User: What is the target, and where does the antibody sit on it?

Advisor: It is DNA ligase from Streptococcus, possibly just one domain. The modelled site combines helical surfaces with nearby loops and both ends of the chain.

User: Here are the starting sequences.

Target: MELKGKHVVITGSLRPLKRAEAITYLEDAGAIVQGFVSRKTAILIVGHKQLSLFEPEKQSQKLLAAEALKAQGQAITFVSESQFFDWLRTSHHW

Antibody Fv: VH: QVQLVQSGAEVKKPGASVKVSCKASGYSTTLGFTNWMRQAPGQGLEWMGWIFHEIREATYADKFQGRVTFTLDTSISTAYMELSRLRSDDTAVYYCARRVPSKRMKKYWGQGTLVTVSS VL: DVVMTQSPLSLPVTLGQPASISCRSSQSLVNSNGNNKLHWYLQKPGQSPQLLIYLASNRASGVPDRFSGSGSGTDFTLKISRVEAEDVGVYYCMQHVTGSATFGQGTKLEIK

Predicted structure:
């Protein structure tokens, strides 16, 4: 997972990491982390579904937006929760 | 200023256990990984494993699986390595090392802890 | 098990002359991102090891530019363009392509 200079969006939960902790690791690798999917988005990290009384549908919105942009030809890589943690285990302990 | 300070030298008998501490100062211990290495007298470096701080998940090198345990006490910013069923060939200097999540590729090593196992 | 083999194991060098250390792995160190998961460490006499080169060719913070790393796959080289007295110590290559780590045997650099 090559992150330097790339725009990254997180959707869903990466528990037990807090969102801020996940962002810290991504930014340490040179990523530009954003809270929304855009035409600059290169990577979507898909955590597990998080229930929220205030924003129950936001994960679905980010995923749908990224899928639509990818279908239109935007180079977006989808990264699973397990792929994200494997990246952490192989990238940050050294 | 980041610093790792390890516990003092220990002398143990075969069959005993040892617990080496690694205290961090100048940053939080809730993030990152602590690696443990050892170096027998006159020998090269040997990796023992690591602990991922945020999820408390440890990975142990196959050679040490079943004999070593890594733990954390974040209230005092300290990581621990415990090695059980000690043998004379466990005599070594034990090191902790950390990479702190940041924009710098900086890795910090403790000063080392000599563990001597003799009858 | 990934085996790391260094050569030479003993390297006497005249001050101001170049030095070269080879590291060979039993399997490719390229991960899924195309990065070579190979690092070089220096352990000066009486000190803890310190990182010199990460990901085969990148100098760590504060490392003089007389140190350079090169290579890919299974064959890697550390070069010192002009050896200084402070370069004395044991050099280790280390791999972590699968999340576990293995060090080479070490190369002892001495001034002759």
């Amino acid at each position: 997972m090559e992150l330097k200079g790339k725009h990254v969006v997180i959707t869903g939960s990466l528990r037990p990491l807090k969102r801020a902790e996940a962002i810290t690791y991504l930014e340490d690798a040179g990523a530009i982390v954003q809270g929304f999917v855009s035409r600059k988005t290169a990577i979507l990290i898909v955590g597990h579904k998080q229930l929220s009384l205030f924003e129950p549908e936001k994960q679905s919105q980010k995923l749908l937006a990224a899928e639509a942009l990818k279908a239109q030809g935007q180079a977006i890589t989808f990264v699973s929760e397990s792929q994200f943690f494997d990246w952490l285990r192989t990238s940050h302990h050294w | 200023q980041v610093q790792l300070v390890q516990s003092g030298a220990e002398v143990k008998k075969p069959g005993a256990s040892v617990k080496v501490s690694c205290k961090a100062s100048g940053y939080s211990t809730t993030l990152g990984f602590t690696n443990w290495m050892r170096q027998a007298p006159g020998q090269g470096l040997e990796w023992m494993g690591w602990i991922f701080h945020e999820i408390r998940e440890a990975t142990y090198a196959d050679k040490f699986q079943g004999r070593v345990t890594f733990t954390l006490d974040t209230s005092i910013s300290t990581a621990y390595m415990e090695l059980s069923r000690l043998r004379s060939d466990d005599t070594a200097v034990y090191y902790c090392a950390r990479r702190v999540p940041s924009k710098r590729m900086k890795k910090y090593w403790g000063q080392g802890t000599l563990v001597t196992v003799s009858s | 098990d990934v085996v790391m083999t260094q050569s030479p194991l003993s390297l006497p060098v005249t001050l101001g002359q170049p030095a070269s250390i080879s590291c060979r792995s039993s399997q490719s160190l390229v991960n899924s991102n195309g990065n070579n998961k190979l690092h070089w460490y220096l352990q000066k006499p009486g000190q803890s090891p310190q990182l010199l080169i990460y990901l085969a060719s990148n100098r760590a913070s504060g490392v003089p530019d007389r140190f350079s790393g090169s290579g890919s796959g299974t064959d890697f080289t550390l070069k010192i363009s002009r050896v200084e007295a402070e370069d004395v110590g044991v050099y280790y290559c280390m791999q972590h392509v699968t999340g576990s780590a293995t060090f080479g045997q070490g190369t002892k650099l001495e001034i002759k």

How should I read the results?

Advisor: Every structure and binding effect here is computed, and none is measured. Residues are numbered sequentially along each chain, and antibody residues are marked heavy or light. Each mutant is compared with the current lead, initially the starting design.

User: What happens with heavy Trp50Thr + Pro101Ser?

Advisor: The pair is predicted to be severely damaging. In the lead, heavy Trp50 in CDR-H2 rests against target Arg89 and His93, while heavy Pro101 in CDR-H3 meets target Tyr25. Small polar replacements probably give up that packing, though the mutant has no reliable pose to inspect.

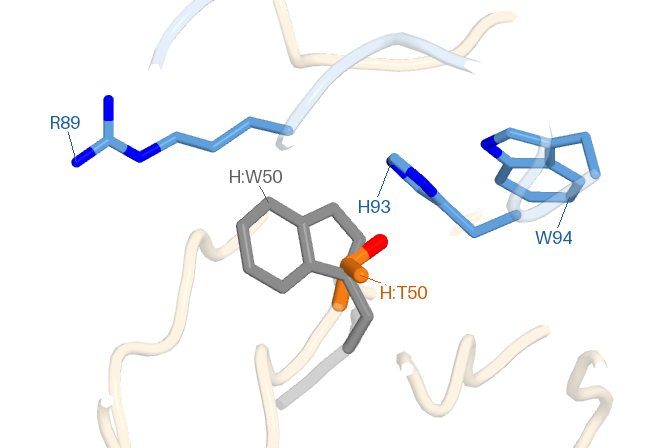
Heavy Trp50Thr is shown with target Arg89, His93 and Trp94, with the old side chain gray, the new one orange and target residues blue. Each close-up shows one of several predicted models, with close polar atoms joined by dashes; the text counts only contacts that most of the models share.

User: And heavy Phe33Asp + Asn35Asp, in CDR-H1?

Advisor: This is expected to hurt badly. Heavy Phe33 lies against target Arg89, His92 and His93, and heavy Asn35 hydrogen-bonds to the target His93 backbone and touches target Trp94. The new contacts are uncertain, but burying carboxylates among these rings would plausibly be costly.

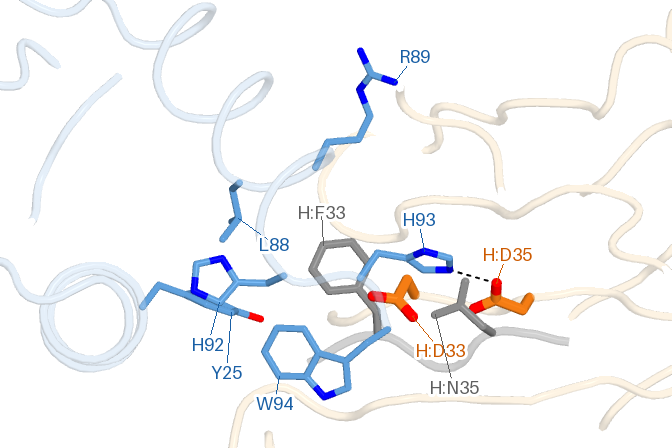
Heavy Phe33Asp + Asn35Asp appears with target Tyr25, Leu88, Arg89, His92, His93 and Trp94.

User: What about heavy Lys103Val + light His96Tyr?

Advisor: It is predicted to be tolerated, with no clear gain, so the lead stays. Heavy Lys103 only grazes target Asp28, and valine makes no lasting contact. In CDR-L3, light Tyr96 meets target Thr90 and His93, whereas histidine met target Trp94. That tryptophan loses heavy Asn35 and Trp47 as partners but gains light His39 and Tyr54, so the exchanges may cancel.

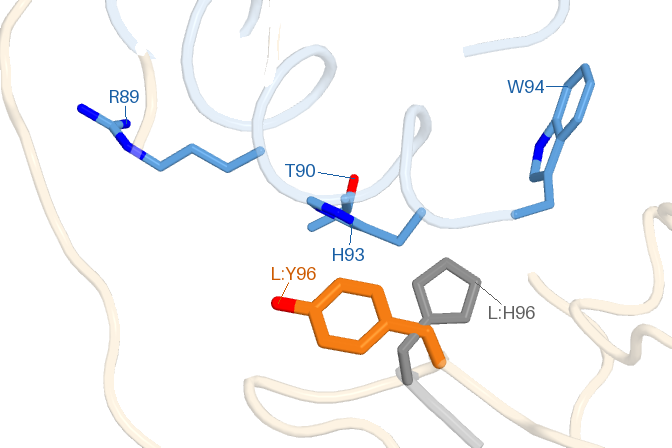
Light His96Tyr is drawn with target Arg89, Thr90, His93 and Trp94.

User: How does heavy Leu31Lys + light Met94Gly fare?

Advisor: The prediction is that it hurts. Heavy Leu31 touches target Glu21, and light Met94 lies against target Trp94. Lysine could in principle pair with the glutamate, but glycine removes a hydrophobic neighbour of the tryptophan. With no dependable pose, the blame cannot be assigned.

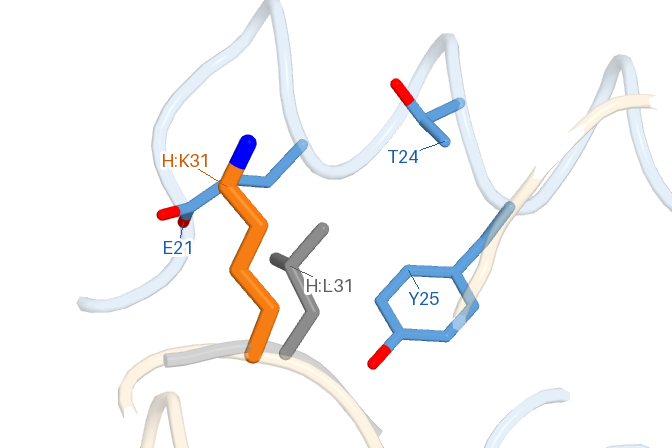
Heavy Leu31Lys is shown beside target Glu21, Thr24 and Tyr25.

User: What of heavy Glu54Asp + light His96Tyr?

Advisor: This mutant is predicted to be damaging. Heavy Glu54 in CDR-H2 lies along target Leu17 and Tyr25, hydrogen-bonding to the latter. The mutant's placement is unclear, but since the light change was tolerated earlier, aspartate's shorter reach is the likelier cause.

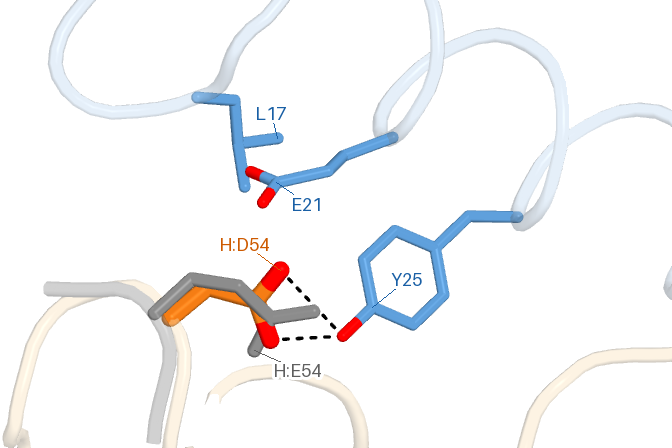
Heavy Glu54Asp appears with target Leu17, Glu21 and Tyr25.

User: And heavy Leu31Tyr + Phe33Tyr?

Advisor: Together they are expected to hurt greatly. Heavy position 31 acquires a bulky ring near target Glu21, and heavy position 33 a hydroxyl near target His92 and His93. Either might crowd the interface, although no trustworthy pose confirms it.

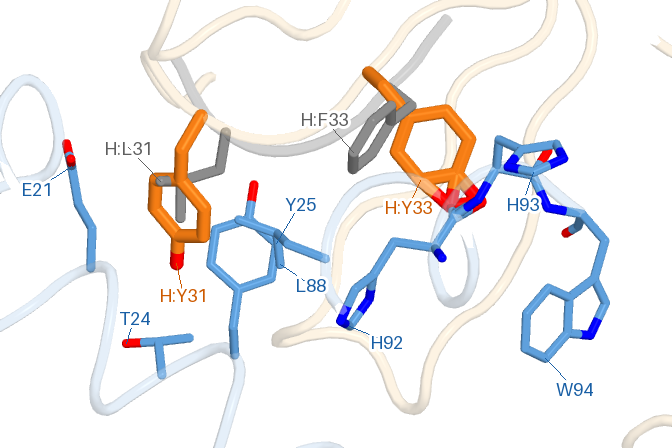
Heavy Leu31Tyr + Phe33Tyr is drawn with target residues including Glu21, Tyr25, His92 and His93.

User: What does heavy Arg99Asp + light Gly99Ser do?

Advisor: It is predicted to be very damaging. Heavy Arg99 in CDR-H3 forms a salt bridge with target Asp28 and a hydrogen bond with target His92, while the light Gly99 backbone bonds to target His93. The new arrangement is unresolved, but charge reversal probably turns attraction to target Asp28 into repulsion.

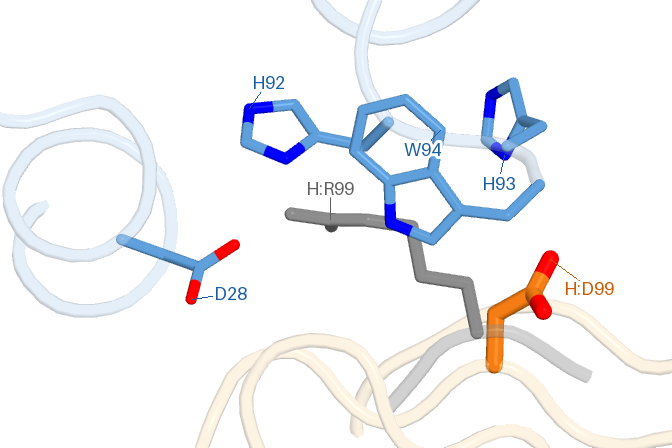
Heavy Arg99Asp is shown with target Asp28, His92, His93 and Trp94.

User: How about heavy Phe52Tyr + Arg99Trp?

Advisor: Severe damage is predicted here too. Heavy Phe52 sits against target Phe85 and Leu88, a greasy patch that may not welcome a hydroxyl. Tryptophan at heavy position 99 adds rigid bulk and cannot keep the salt bridge. Both explanations are inferences, as the mutant cannot be placed reliably.

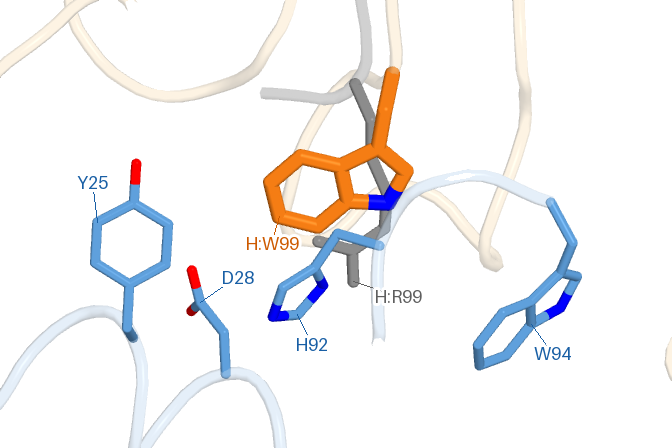
Heavy Arg99Trp appears with target Tyr25, Asp28, His92 and Trp94.

User: And heavy Phe33Leu + Ile55Phe?

Advisor: These are expected to hurt a great deal. Leucine lacks the flat ring that heavy Phe33 presents to target His92 and His93, and phenylalanine may be too large where heavy Ile55 meets target Pro16. No settled pose distinguishes these possibilities.

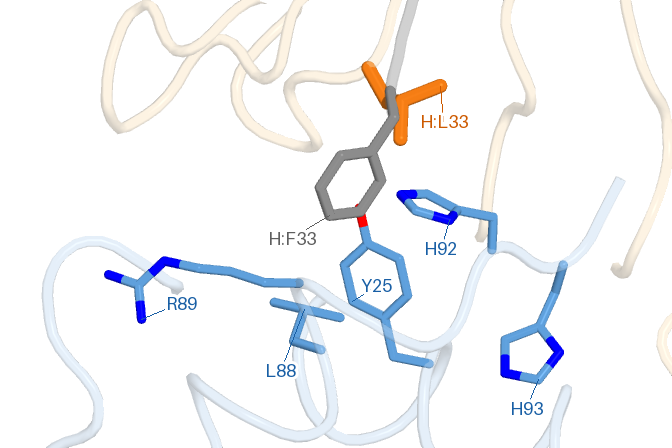
Heavy Phe33Leu is drawn with target Tyr25, Leu88, Arg89, His92 and His93.

User: What happens with light His96Tyr + Thr98Gly?

Advisor: This pair is predicted to be advantageous and becomes the current lead. Light Tyr96 keeps histidine's contact with target Trp94, using a larger ring. Light Thr98 had no stable contact, and glycine just brushes target Thr90. Heavy Arg99 loses its hydrogen bond to target His92, so the contacts alone do not explain the gain. Perhaps glycine lets CDR-L3 relax around the tyrosine.

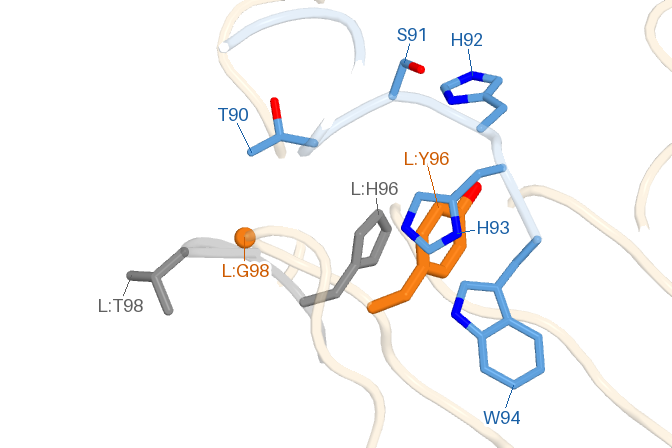
Light His96Tyr + Thr98Gly is shown with target Thr90 through Trp94.

User: On that lead, what about light Gly99Thr + Ser100Thr?

Advisor: They are expected to help, and both are carried forward. Light position 99 trades a backbone hydrogen bond to target His93 for packing against target Arg89. Light position 100, previously without steady contact, now grazes target His93. Branched threonines may add surface and stiffen the loop, though neither change is tested alone.

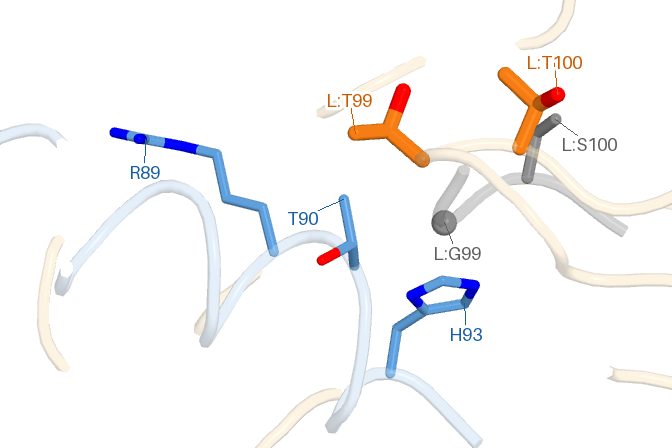
Light Gly99Thr + Ser100Thr appears with target Arg89, Thr90 and His93.

User: How does heavy Glu57Tyr + light Gly98Asn compare?

Advisor: It is predicted to be highly damaging. Heavy Glu57 forms a salt bridge with target Arg89, which tyrosine cannot replace. Light Gly98 only skims target Arg89, Thr90 and His93, but a side chain there could alter the loop. The mutant's own geometry remains uncertain.

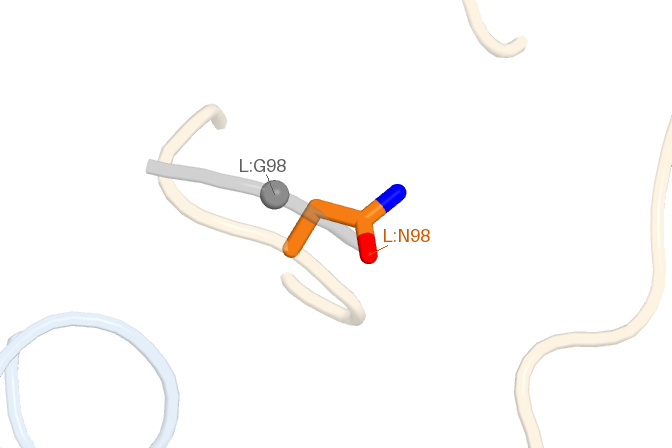
Light Gly98Asn is shown with no target residue near enough to draw.

User: And heavy Phe33Gln + light Thr100Leu?

Advisor: This one is expected to hurt. Heavy Gln33 hydrogen-bonds to target His92 but gives up the ring's packing across target Leu88, Arg89, His92 and His93. Light Leu100 loses threonine's faint touch on target His93, and heavy Asn35 and Arg99 lose bonds to the target backbone. Despite new contacts to target Trp94 elsewhere, a polar link seems a poor exchange for broad aromatic packing.

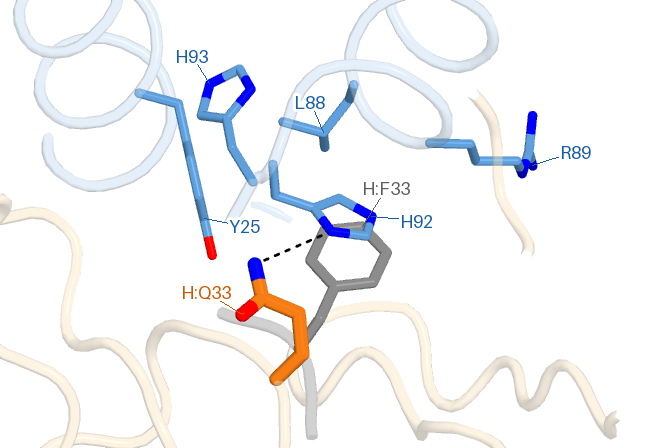
Heavy Phe33Gln is drawn with target Tyr25, Leu88, Arg89, His92 and His93.

User: What does heavy Ser102Gly + light Ala101Val do?

Advisor: The mutant is predicted to be advantageous and takes over as the current lead. Heavy Ser102 only brushed target Thr24 and Asp28, whereas glycine makes a backbone hydrogen bond to that aspartate. Light Val101 offers target Trp94 more hydrophobic surface than alanine did. The tryptophan gains packing from heavy Trp109 and a hydrogen bond from light Tyr41, while losing heavy Trp47 and a bond to heavy Asn35. It may sit better between the chains, though either change could drive the gain.

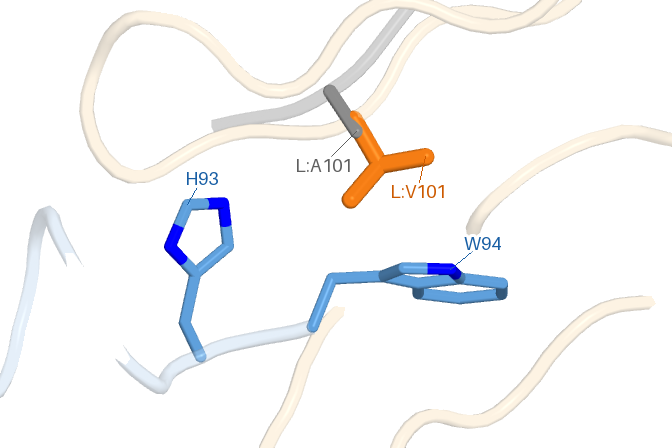
Light Ala101Val appears beside target His93 and Trp94.

User: What about heavy Phe52Met + light Asn33Tyr?

Advisor: A damaging effect is predicted. Heavy Phe52 now touches target Tyr25 and Leu88, and methionine keeps only the leucine. In CDR-L1, light Tyr33 extends asparagine's packing and backbone bonding from target Glu2 to target Met1 as well. Extra contact with a possibly mobile chain end may not repay the lost aromatic contact.

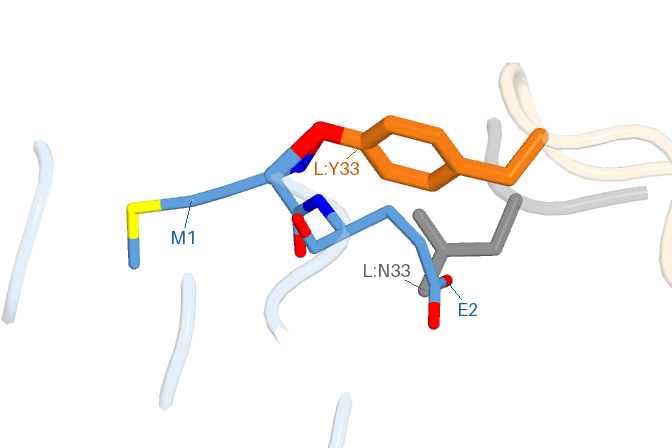
Light Asn33Tyr is shown with target Met1 and Glu2.

User: And light Asn33Asp + Tyr96His?

Advisor: These are predicted to be tolerated, leaving the lead unchanged. Light Asp33 loses the backbone bond to target Glu2 and puts like charges together, while light His96 touches target His93 and Trp94 just as tyrosine does. Light Gly98 gains a hydrogen bond to the target and light Lys37 loses one. Either ring therefore seems workable at light position 96.

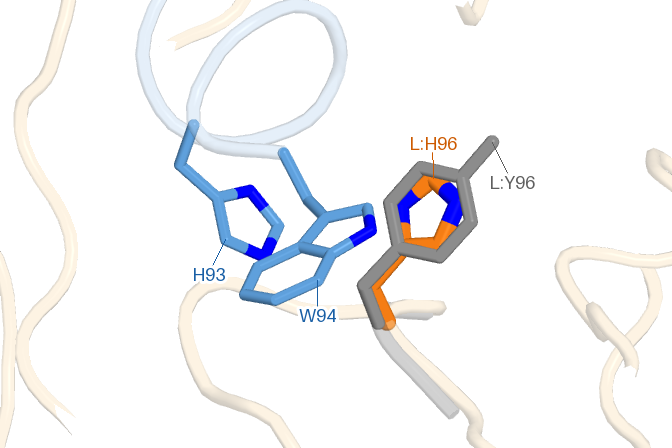
Light Tyr96His is drawn with target His93 and Trp94.

User: How does heavy Gly32Phe + Arg99Phe fare?

Advisor: It is expected to hurt severely. The heavy Gly32 backbone bonds to target Tyr25, where a ring may not fit. Heavy Arg99 now lies against target His92 and bonds to the target Trp94 backbone, a bond that phenylalanine's side chain cannot make. No reliable pose emerges for the mutant.

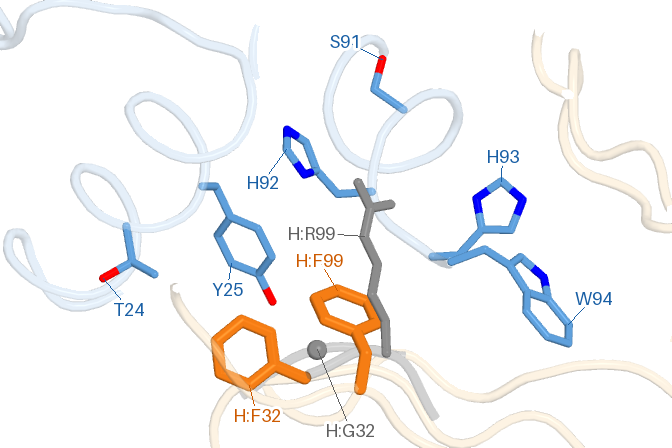
Heavy Gly32Phe + Arg99Phe appears with target Thr24, Tyr25 and Ser91 through Trp94.

User: What of heavy Arg99Lys + light Asn33Asp?

Advisor: The combination is predicted to be tolerated, but it does not replace the lead. Heavy Lys99 keeps the bond to the target Trp94 backbone and leans on that residue instead of target His92. Light Asp33 gives up its backbone bond and only skims target Met1 and Glu2. Since mutants with aspartate, tryptophan or phenylalanine at heavy position 99 fare much worse, a flexible positive side chain seems to suit it.

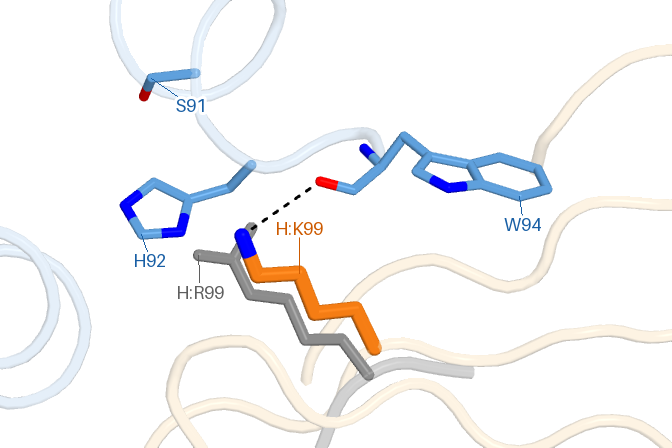
Heavy Arg99Lys is shown with target Ser91, His92 and Trp94.

User: Which design comes out best overall?

Advisor: It carries heavy Ser102Gly with light His96Tyr + Thr98Gly + Gly99Thr + Ser100Thr + Ala101Val. Together these are predicted to be strongly advantageous over the start, and the interface is modelled with confidence.

Final design: VH: QVQLVQSGAEVKKPGASVKVSCKASGYSTTLGFTNWMRQAPGQGLEWMGWIFHEIREATYADKFQGRVTFTLDTSISTAYMELSRLRSDDTAVYYCARRVPGKRMKKYWGQGTLVTVSS VL: DVVMTQSPLSLPVTLGQPASISCRSSQSLVNSNGNNKLHWYLQKPGQSPQLLIYLASNRASGVPDRFSGSGSGTDFTLKISRVEAEDVGVYYCMQYVGTTVTFGQGTKLEIK

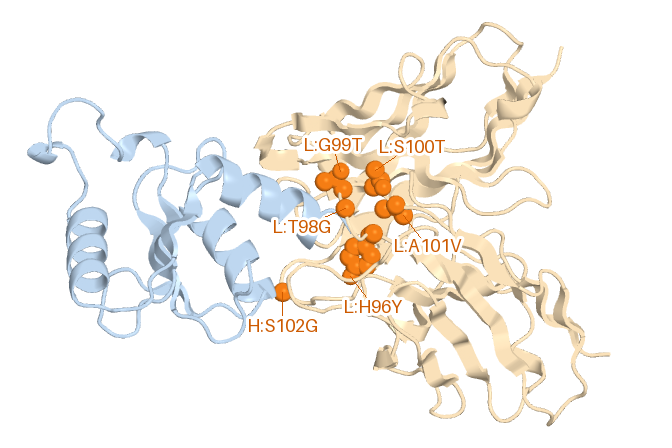
The whole final complex shows the target in pale blue and the antibody in pale orange, with changed side chains as orange spheres.

User: So what does this target want from a binder?

Advisor: The predictions favor enclosing target Trp94 between the chains, in a largely hydrophobic pocket that includes heavy Met37 and Trp109 and light Tyr41, Met94, Tyr96, Val101 and Phe103. Beside it, they favor aromatic heavy Phe33, Trp50 and Phe52 against target Tyr25, Leu88, Arg89, His92 and His93. The preferred polar partners are heavy Glu57 for target Arg89, heavy Glu54 for target Tyr25, and heavy Asn35 plus arginine or lysine at heavy position 99 for the backbone of the target's tail.

The predicted gains come with glycine at heavy position 102 and light position 98, and small branched residues at light positions 99 to 101. The predictions disfavor replacing those heavy-chain aromatics, shortening heavy Glu54, enlarging heavy Gly32, or losing the charges at heavy positions 57 and 99. Because the changes come in pairs, each single-position preference remains an inference.